# Nanobody design review: an Aeromonas caviae tetratricopeptide repeat protein

Target sequence: MAKAVTWYLKVAEQGGAEMKKMMLPPLLAVLLVSVFFPEPAKAEVTFGDAMQAEQGDAQAQFKLGLMHYNGEGWPQDFKQAFAWFRKAAEQGHATAQHNLGVFYAKGQGVPQDYQQAYALFSVAAANGYADAVTNRDILATRLTPAQLVEAQALATQYFERSWPK

Starting nanobody, numbered sequentially along the chain: QVQLVESGGGVVQAGGSLRLSCAASGSISNILFYAWYRQAPGNVRRLVAAISSRSTSTNYEDSVRGRFTISRDNAENTVSLQMNSLKPEDTAIYYCNVLFIGTADNPGSQSWGQGTQVTVSS

Folding the sequences together gives this model.
């Protein structure tokens, strides 16, 4: 999916200004819906995971977030998924930071906010989730220069673990 | 509040079998795991087996793996522990337990049954 988005943007740029005008707004809408995915679930939440998540283990908290997101073994609940991903993300969990960025980009469980999404993709990339760079760069095309400066400052706060309330 | 009622304990000869049952009632919608714990005289309460309320995920203490089987019946809101090839060291009070899902801001809680005695004689 990230490679498909990169290809679409490259094609739009090669097609000239008129092609950009016609392709980019509807392609960006489709690509935003299609490209921003939380990392897929790999394993079920075990009894140990449930106990460790309450003890503050970031990976276990991330797995609880996935459980609520996917609705496998538990009813889907995007607000709970967001809250659990936030717990893991505040501890530097890069995949959880990426998934929070997706929630803000799509308005899942929280109001849509492209500056928040940009900042979270930035910090996820810095913490080792390199595919978040593509998502960050897509969102940069939706921000004014002033909004981009604000989003970069917010990324710095997230990286320094000064998370907004 | 949840109420947990155990049954099926008793006295059995080594090598025998028992089936414990636990019926859950009341506020059960947020149960994440059913579990059985046991407490031998002079020891702490230890996990024996756990099962997810909604998936097939199970966990067993090493000493019971292959001999004990945890199962659930969501229509009846019951959890069972089939205990085969019982040994004297399995003698304990067995407790039904539920682990409720917490939220990110409020930890999950546990509720306990009153316990049922299992005695395995030589």
């Amino acid at each position: 999916m990230a490679k498909a988005v990169t290809w679409y943007l490259k094609v739009a740029e090669q097609g000239g200004a008129e092609m950009k005008k016609m392709m980019l707004p509807p392609l960006l809408a489709v690509l935003l819906v299609s490209v921003f995915f939380p990392e897929p679930a790999k394993a079920e939440v075990t009894f140990g995971d449930a106990m460790q998540a309450e003890q503050g283990d970031a990976q276990a908290q991330f797995k609880l977030g996935l459980m609520h997101y996917n609705g496998e073994g538990w009813p889907q609940d995007f607000k709970q998924a967001f809250a659990w991903f936030r717990k893991a993300a505040e501890q530097g969990h890069a995949t959880a930071q990426h998934n929070l960025g997706v929630f803000y980009a799509k308005g899942q469980g929280v109001p849509q906010d492209y500056q928040q999404a940009y900042a979270l993709f930035s910090v996820a990339a810095a913490n080792g989730y390199a595919d978040a760079v593509t998502n960050r760069d897509i969102l940069a095309t939706r921000l004014t220069p002033a909004q981009l400066v604000e989003a970069q400052a917010l990324a710095t706060q997230y990286f320094e673990r000064s998370w907004p309330k | 509040q949840v109420q947990l009622v155990e049954s099926g304990g008793g006295v059995v000869q080594a090598g025998g079998s028992l089936r414990l049952s636990c019926a859950a009632s009341g506020s059960i919608s947020n149960i994440l795991f059913y579990a059985w714990y046991r407490q031998a005289p002079g020891n702490v309460r230890r996990l024996v087996a756990a099962i997810s309320s909604r998936s097939t995920s199970t966990n067993y203490e090493d000493s019971v793996r292959g001999r004990f089987t945890i199962s659930r019946d969501n229509a009846e809101n019951t959890v069972s522990l089939q205990m085969n090839s019982l040994k004297p060291e399995d003698t304990a009070i067995y407790y039904c337990n539920v682990l409720f899902i917490g939220t990110a801001d409020n930890p999950g809680s546990q509720s306990w049954g009153q316990g049922t005695q299992v005695t395995v004689s030589s």

Every structure and binding effect here is a computed prediction, not a measurement.

## 1. I31D/L99Y

In this model, I31D/L99Y appears to leave the binder far worse at binding the target. In the baseline, CDR1 Ile31 grazes target Trp74, and CDR3 Leu99 rests against target Phe47 and Met51. Both edits bring polar groups to greasy surfaces, which may be costly, but the variant has no reliable placement from which to judge.

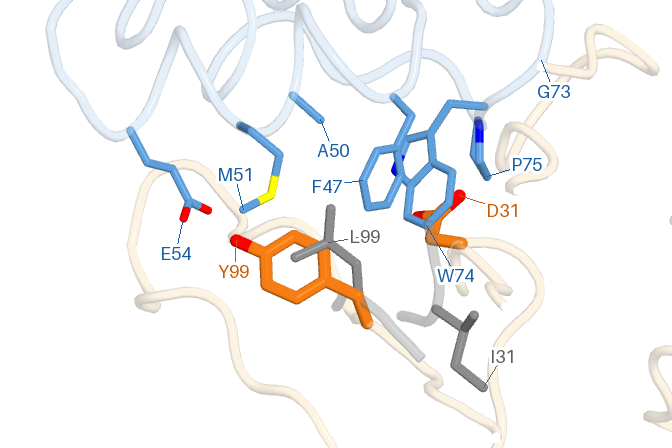
L99Y/I31D overlaid on the baseline pose near target Phe47, Met51 and Trp74, with old side chains gray, new ones orange and target residues blue. The close-ups each come from a single predicted structure, whose polar contacts are dashed; the description keeps to bonds found in a majority of the models.

## 2. T56D/T103S/G108S

The T56D/T103S/G108S variant's predicted grip is looser than before. Binder Ser108 keeps the backbone hydrogen bond to target Glu54 and adds another bond to it. However, Ser103 only skims target Gln80, where threonine sat snugly, and Asp56 loses a light touch on target Glu44, perhaps through charge repulsion. The baseline stays.

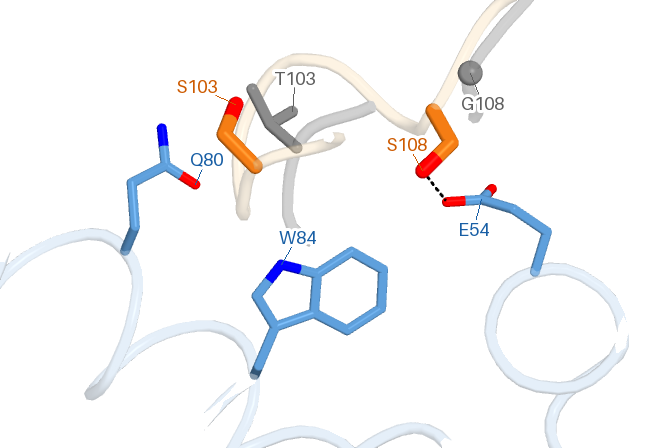
T103S/G108S with target Glu54, Gln80 and Trp84.

## 3. I31F/A104R

When I31F/A104R enters the baseline, predicted binding is greatly weakened. The original CDR3 Ala104 lies against target Ala83, Trp84 and Lys87, and its backbone hydrogen-bonds to that lysine. Arginine might repel the lysine, or Phe31 might crowd target Trp74, but the pose is too uncertain to tell.

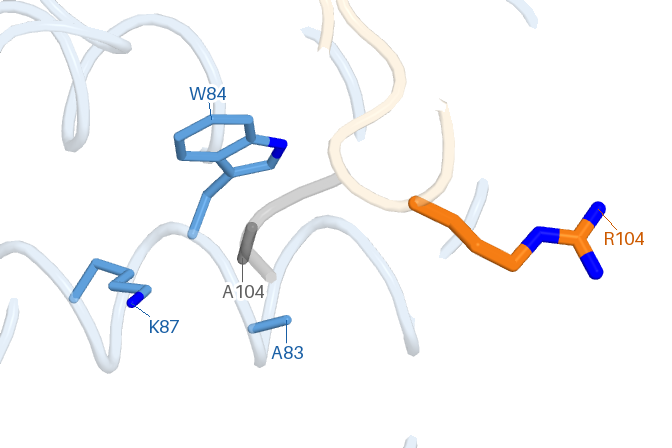
A104R overlaid on the baseline pose near target Ala83, Trp84 and Lys87.

## 4. I101Q/G102F

I101Q/G102F appears to make the modelled binder much worse, with no dependable pose. Glutamine replaces a hydrophobic CDR3 contact on target Trp74 with a polar amide. Phenylalanine adds bulk where Gly102 brushes target Glu54 and Trp84, and may restrict the loop's backbone.

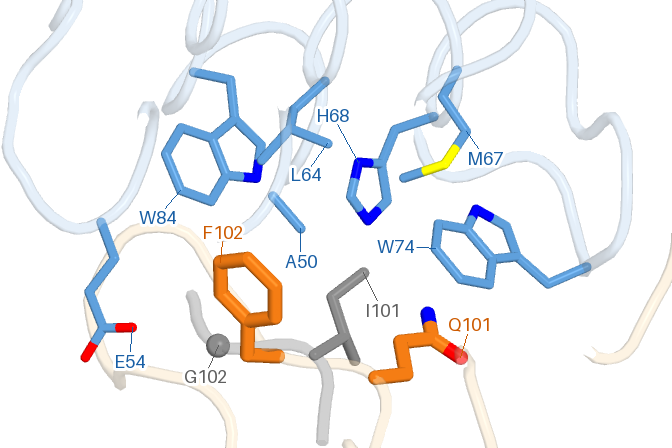
G102F/I101Q with target Glu54, Met67, Trp74 and Trp84.

## 5. A50L/P107Y

The A50L/P107Y variant's computed grip is far looser, and its placement is unresolved. The binder's CDR2 Ala50 already meets target Phe47, so leucine may overfill that space. Tyrosine also removes the rigid CDR3 proline at the edge of target Glu54.

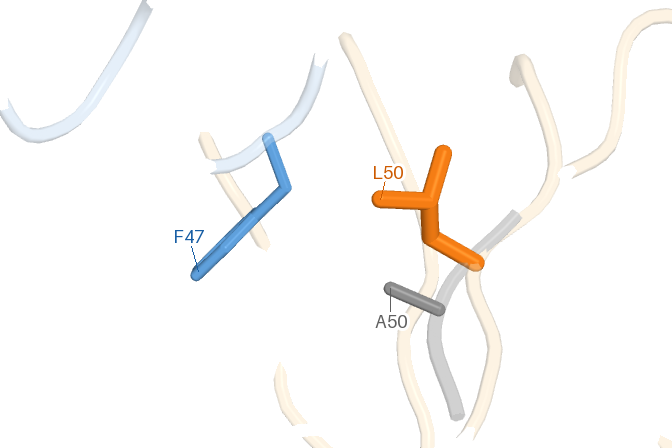
A50L with target Phe47.

## 6. I31Q/T56G

With I31Q/T56G, predicted binding falls sharply and the model cannot settle on a pose. Binder Ile31 and Thr56 only graze target Trp74 and Glu44, respectively, so their contacts explain little. They may instead help shape their loops.

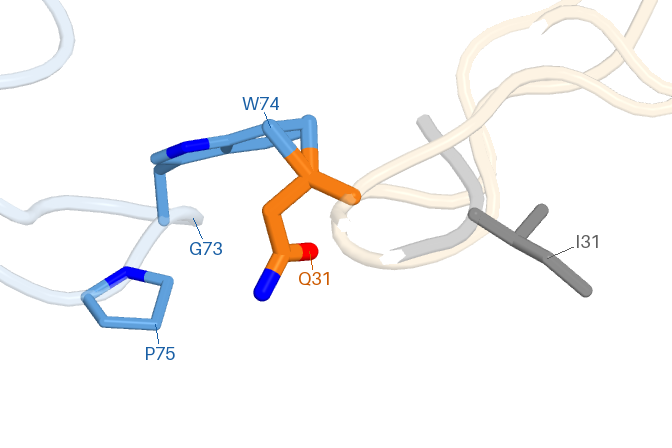
I31Q with target Gly73, Trp74 and Pro75.

## 7. L32A/F33A/G102R

In this model, L32A/F33A/G102R leaves the binder far worse and without a trustworthy pose. In CDR1, Leu32 covers target Met67 and Trp74, while Phe33 covers target Thr46, Phe47 and Ala50. Alanines would give up much of that buried surface, although replacing the flexible Gly102 could also contribute.

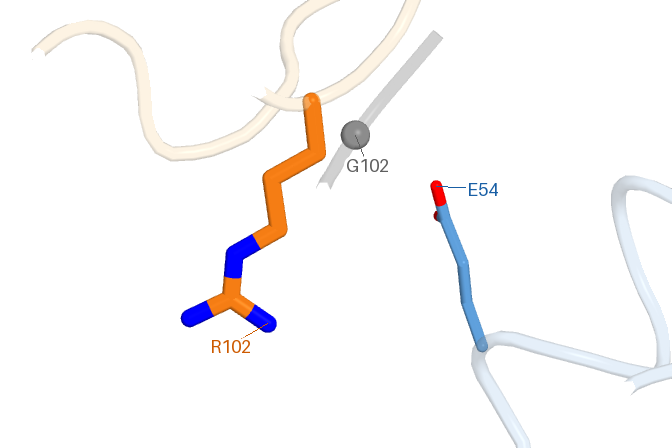
G102R overlaid on the baseline pose near target Glu54.

## 8. R54F/P107Y

The R54F/P107Y variant's expected grip is much looser, again with uncertain placement. CDR2 Arg54 originally lies along target Gly73, Trp74 and Pro75, a loop that a rigid ring may follow less well. P107Y also appears in design 5, making it a suspect, but it is never tested alone.

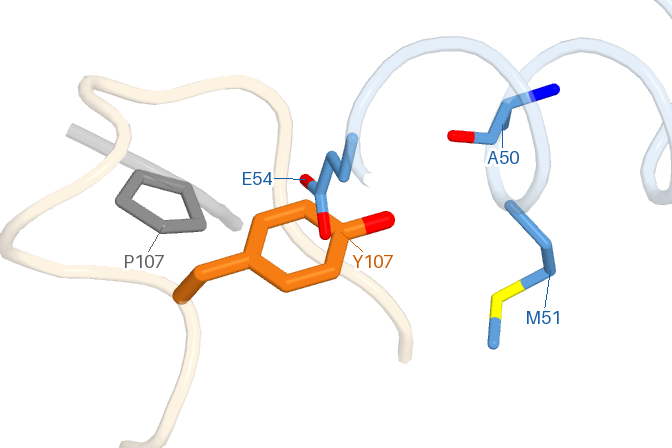
P107Y overlaid on the baseline pose near target Ala50, Met51 and Glu54.

## 9. S57W/A104E

Introducing S57W/A104E greatly weakens predicted binding and leaves no clear pose. Tryptophan may be too large where CDR2 Ser57 skims target Glu44, Val45 and Thr46. Glu104 could in principle pair with target Lys87, yet designs with either charge at binder position 104 fare badly, so simple charge matching does not explain them.

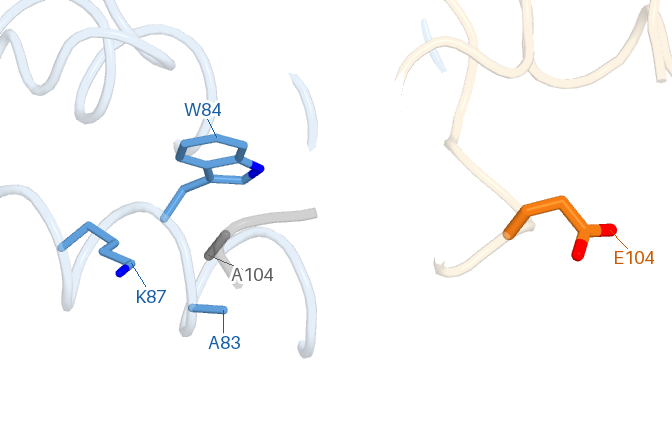
A104E overlaid on the baseline pose near target Ala83, Trp84 and Lys87.

## 10. R54P/S57R/P107I

R54P/S57R/P107I appears to leave the modelled binder far worse, with no credible placement. Proline removes the long Arg54 side chain from the target's Trp74 loop and constrains CDR2, while CDR3 loses its own proline. Arg57 could complement target Glu44, but no benefit is evident.

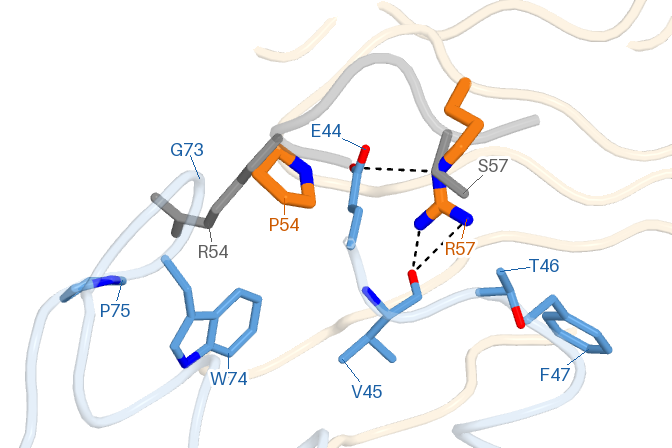
R54P/S57R with target Glu44, Thr46, Trp74 and Pro75.

## 11. S57R/D105P

The S57R/D105P variant's predicted grip is far looser, and its pose is undetermined. Binder Asp105 has no lasting target contact, so proline would probably act through the shape of CDR3. Alternatively, arginine may fit poorly beside target Val45 and Thr46. The starting design remains the baseline.

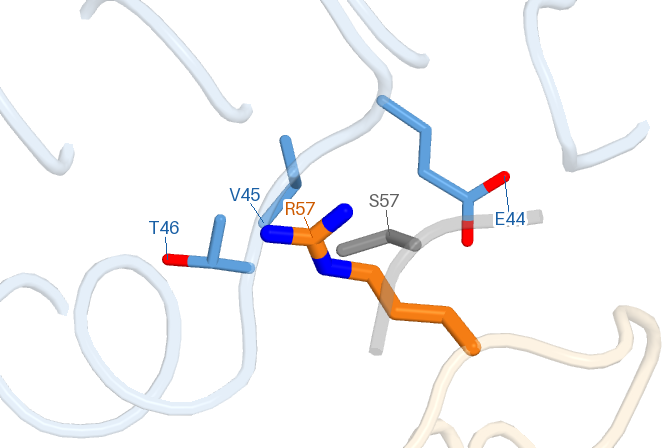
S57R with target Glu44, Val45 and Thr46.

## 12. I101V/Q110R

When I101V/Q110R is introduced, predicted binding improves. Binder Val101 keeps isoleucine's hydrophobic contact with target Trp74. Gln110 had no consistent partner, whereas Arg110 lies against target Met51 and forms a salt bridge with target Glu54.

That pairing plausibly outweighs some lost packing, including binder Leu99 against target Phe47, though neither edit is isolated. This design becomes the baseline.

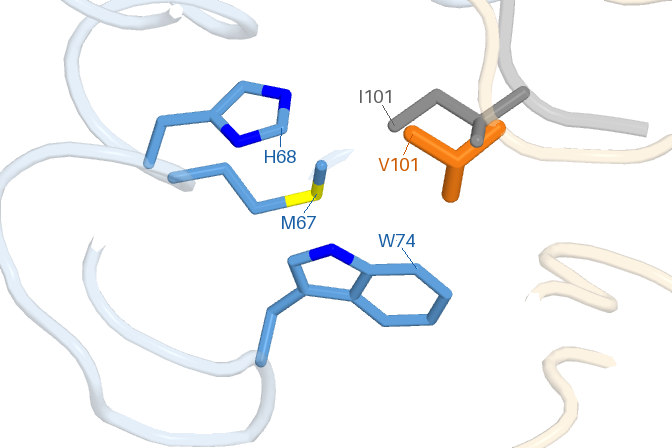
I101V with target Met67, His68 and Trp74.

## 13. I28T/L99F/G108L

In this model, I28T/L99F/G108L appears to make the binder better. Where the baseline's Leu99 now makes only glancing contact, Phe99 sits against target Phe47, Ala50, Met51 and Glu54. Leu108 reaches target Ala50 and Trp84, whereas glycine merely brushed Glu54. Binder position 28 stays clear of the target.

Fuller hydrophobic coverage likely outweighs the packing that binder Thr103 and Ala104 lose around target Gln80, Ala83 and Trp84. Phe99 also shows that a ring can fit here, so design 1 may have suffered from tyrosine's hydroxyl or from Asp31. All three edits carry forward.

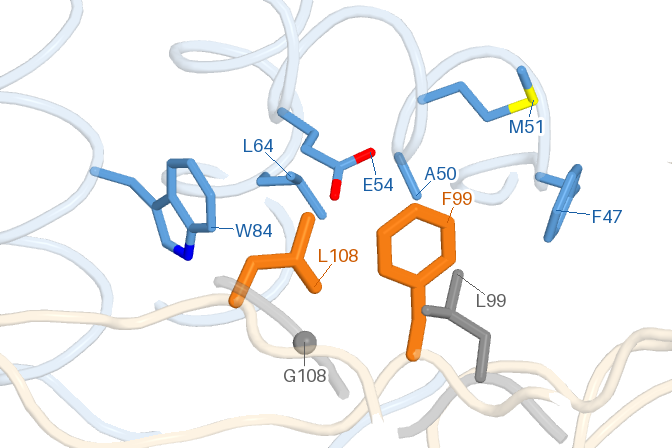
L99F/G108L with target Phe47, Ala50, Met51, Glu54 and Trp84.

## 14. S57Y/A104Y

The S57Y/A104Y variant's predicted grip is tighter than before. Ser57 only grazed target Glu44, but Tyr57 lies against target Thr46 and Phe47 and hydrogen-bonds to the Phe47 backbone. Tyr104 trades alanine's faint contacts with target Gln80 and Ala83 for packing against target Lys79. Binder Tyr37 also joins in at target Phe47, and binder Arg54 regains target Pro75.

Tyrosine's flat ring and hydroxyl may suit position 57 better than tryptophan or arginine, although those were tried with other partners on an earlier baseline. Both edits carry forward.

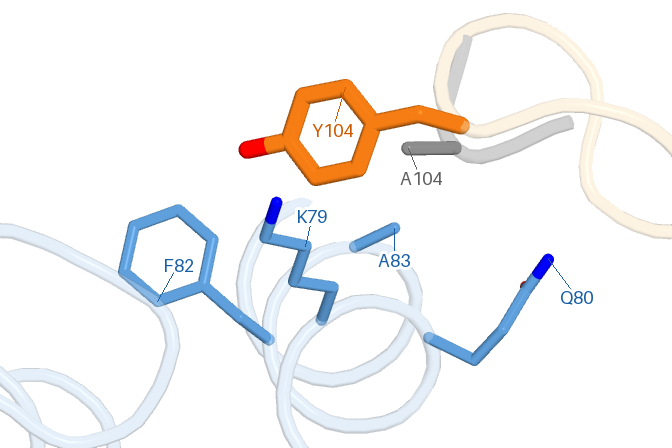
A104Y with target Lys79, Gln80, Phe82 and Ala83.

## 15. R54T/T103A

Adding R54T/T103A to the baseline weakens predicted binding. Binder Thr54 only skims target Glu44 and Gly73, giving up arginine's packing against Trp74 and Pro75, and Ala103 loses a slight contact with target Gln80.

Binder Thr56 gains a hydrogen bond to target Glu44, but Ser55 and Tyr57 lose theirs to the target. This suggests that Arg54 helps position CDR2. The baseline stays.

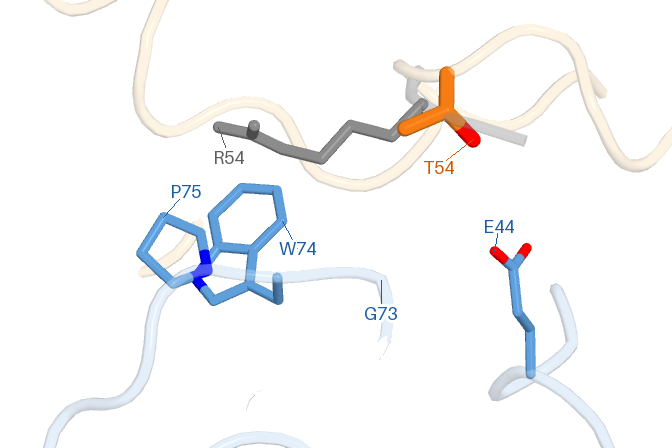
R54T with target Glu44, Gly73, Trp74 and Pro75.

## What the predictions favor

The best design is design 14, carrying I28T/S57Y/L99F/I101V/A104Y/G108L/Q110R. It has a confidently modelled interface and is predicted to bind far better than the start.

Final sequence: QVQLVESGGGVVQAGGSLRLSCAASGSTSNILFYAWYRQAPGNVRRLVAAISSRSTYTNYEDSVRGRFTISRDNAENTVSLQMNSLKPEDTAIYYCNVFFVGTYDNPLSRSWGQGTQVTVSS

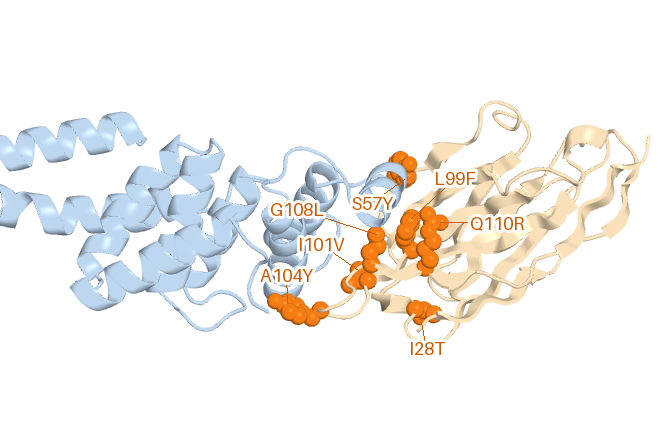
The final complex, with the target pale blue, the binder pale orange and the side chains that differ from the start as orange spheres.

The predictions favor a largely hydrophobic enclosure around target Phe47, formed by binder Phe33, Ala35, Tyr37, Leu47, Ala50, Tyr57 and Phe99. Target Trp74 is covered by aliphatic side chains at binder positions 32 and 101 and by the long Arg54. Binder Pro107 and Leu108 cover target Trp84, and Tyr104 offers a ring to target Lys79.

The favored polar partners are binder Arg110 for target Glu54, Ser55 for target Glu44, Tyr57 for the target Phe47 backbone, and the Gly102 backbone for target Gln80.

The predictions disfavor designs that shrink binder Leu32 and Phe33, enlarge Ala50, put a charge at 57 or 104, or replace Ile31, Arg54, Gly102 or Pro107. Every edit came with others, so these cautions apply to the combinations tried and do not establish any single residue's effect.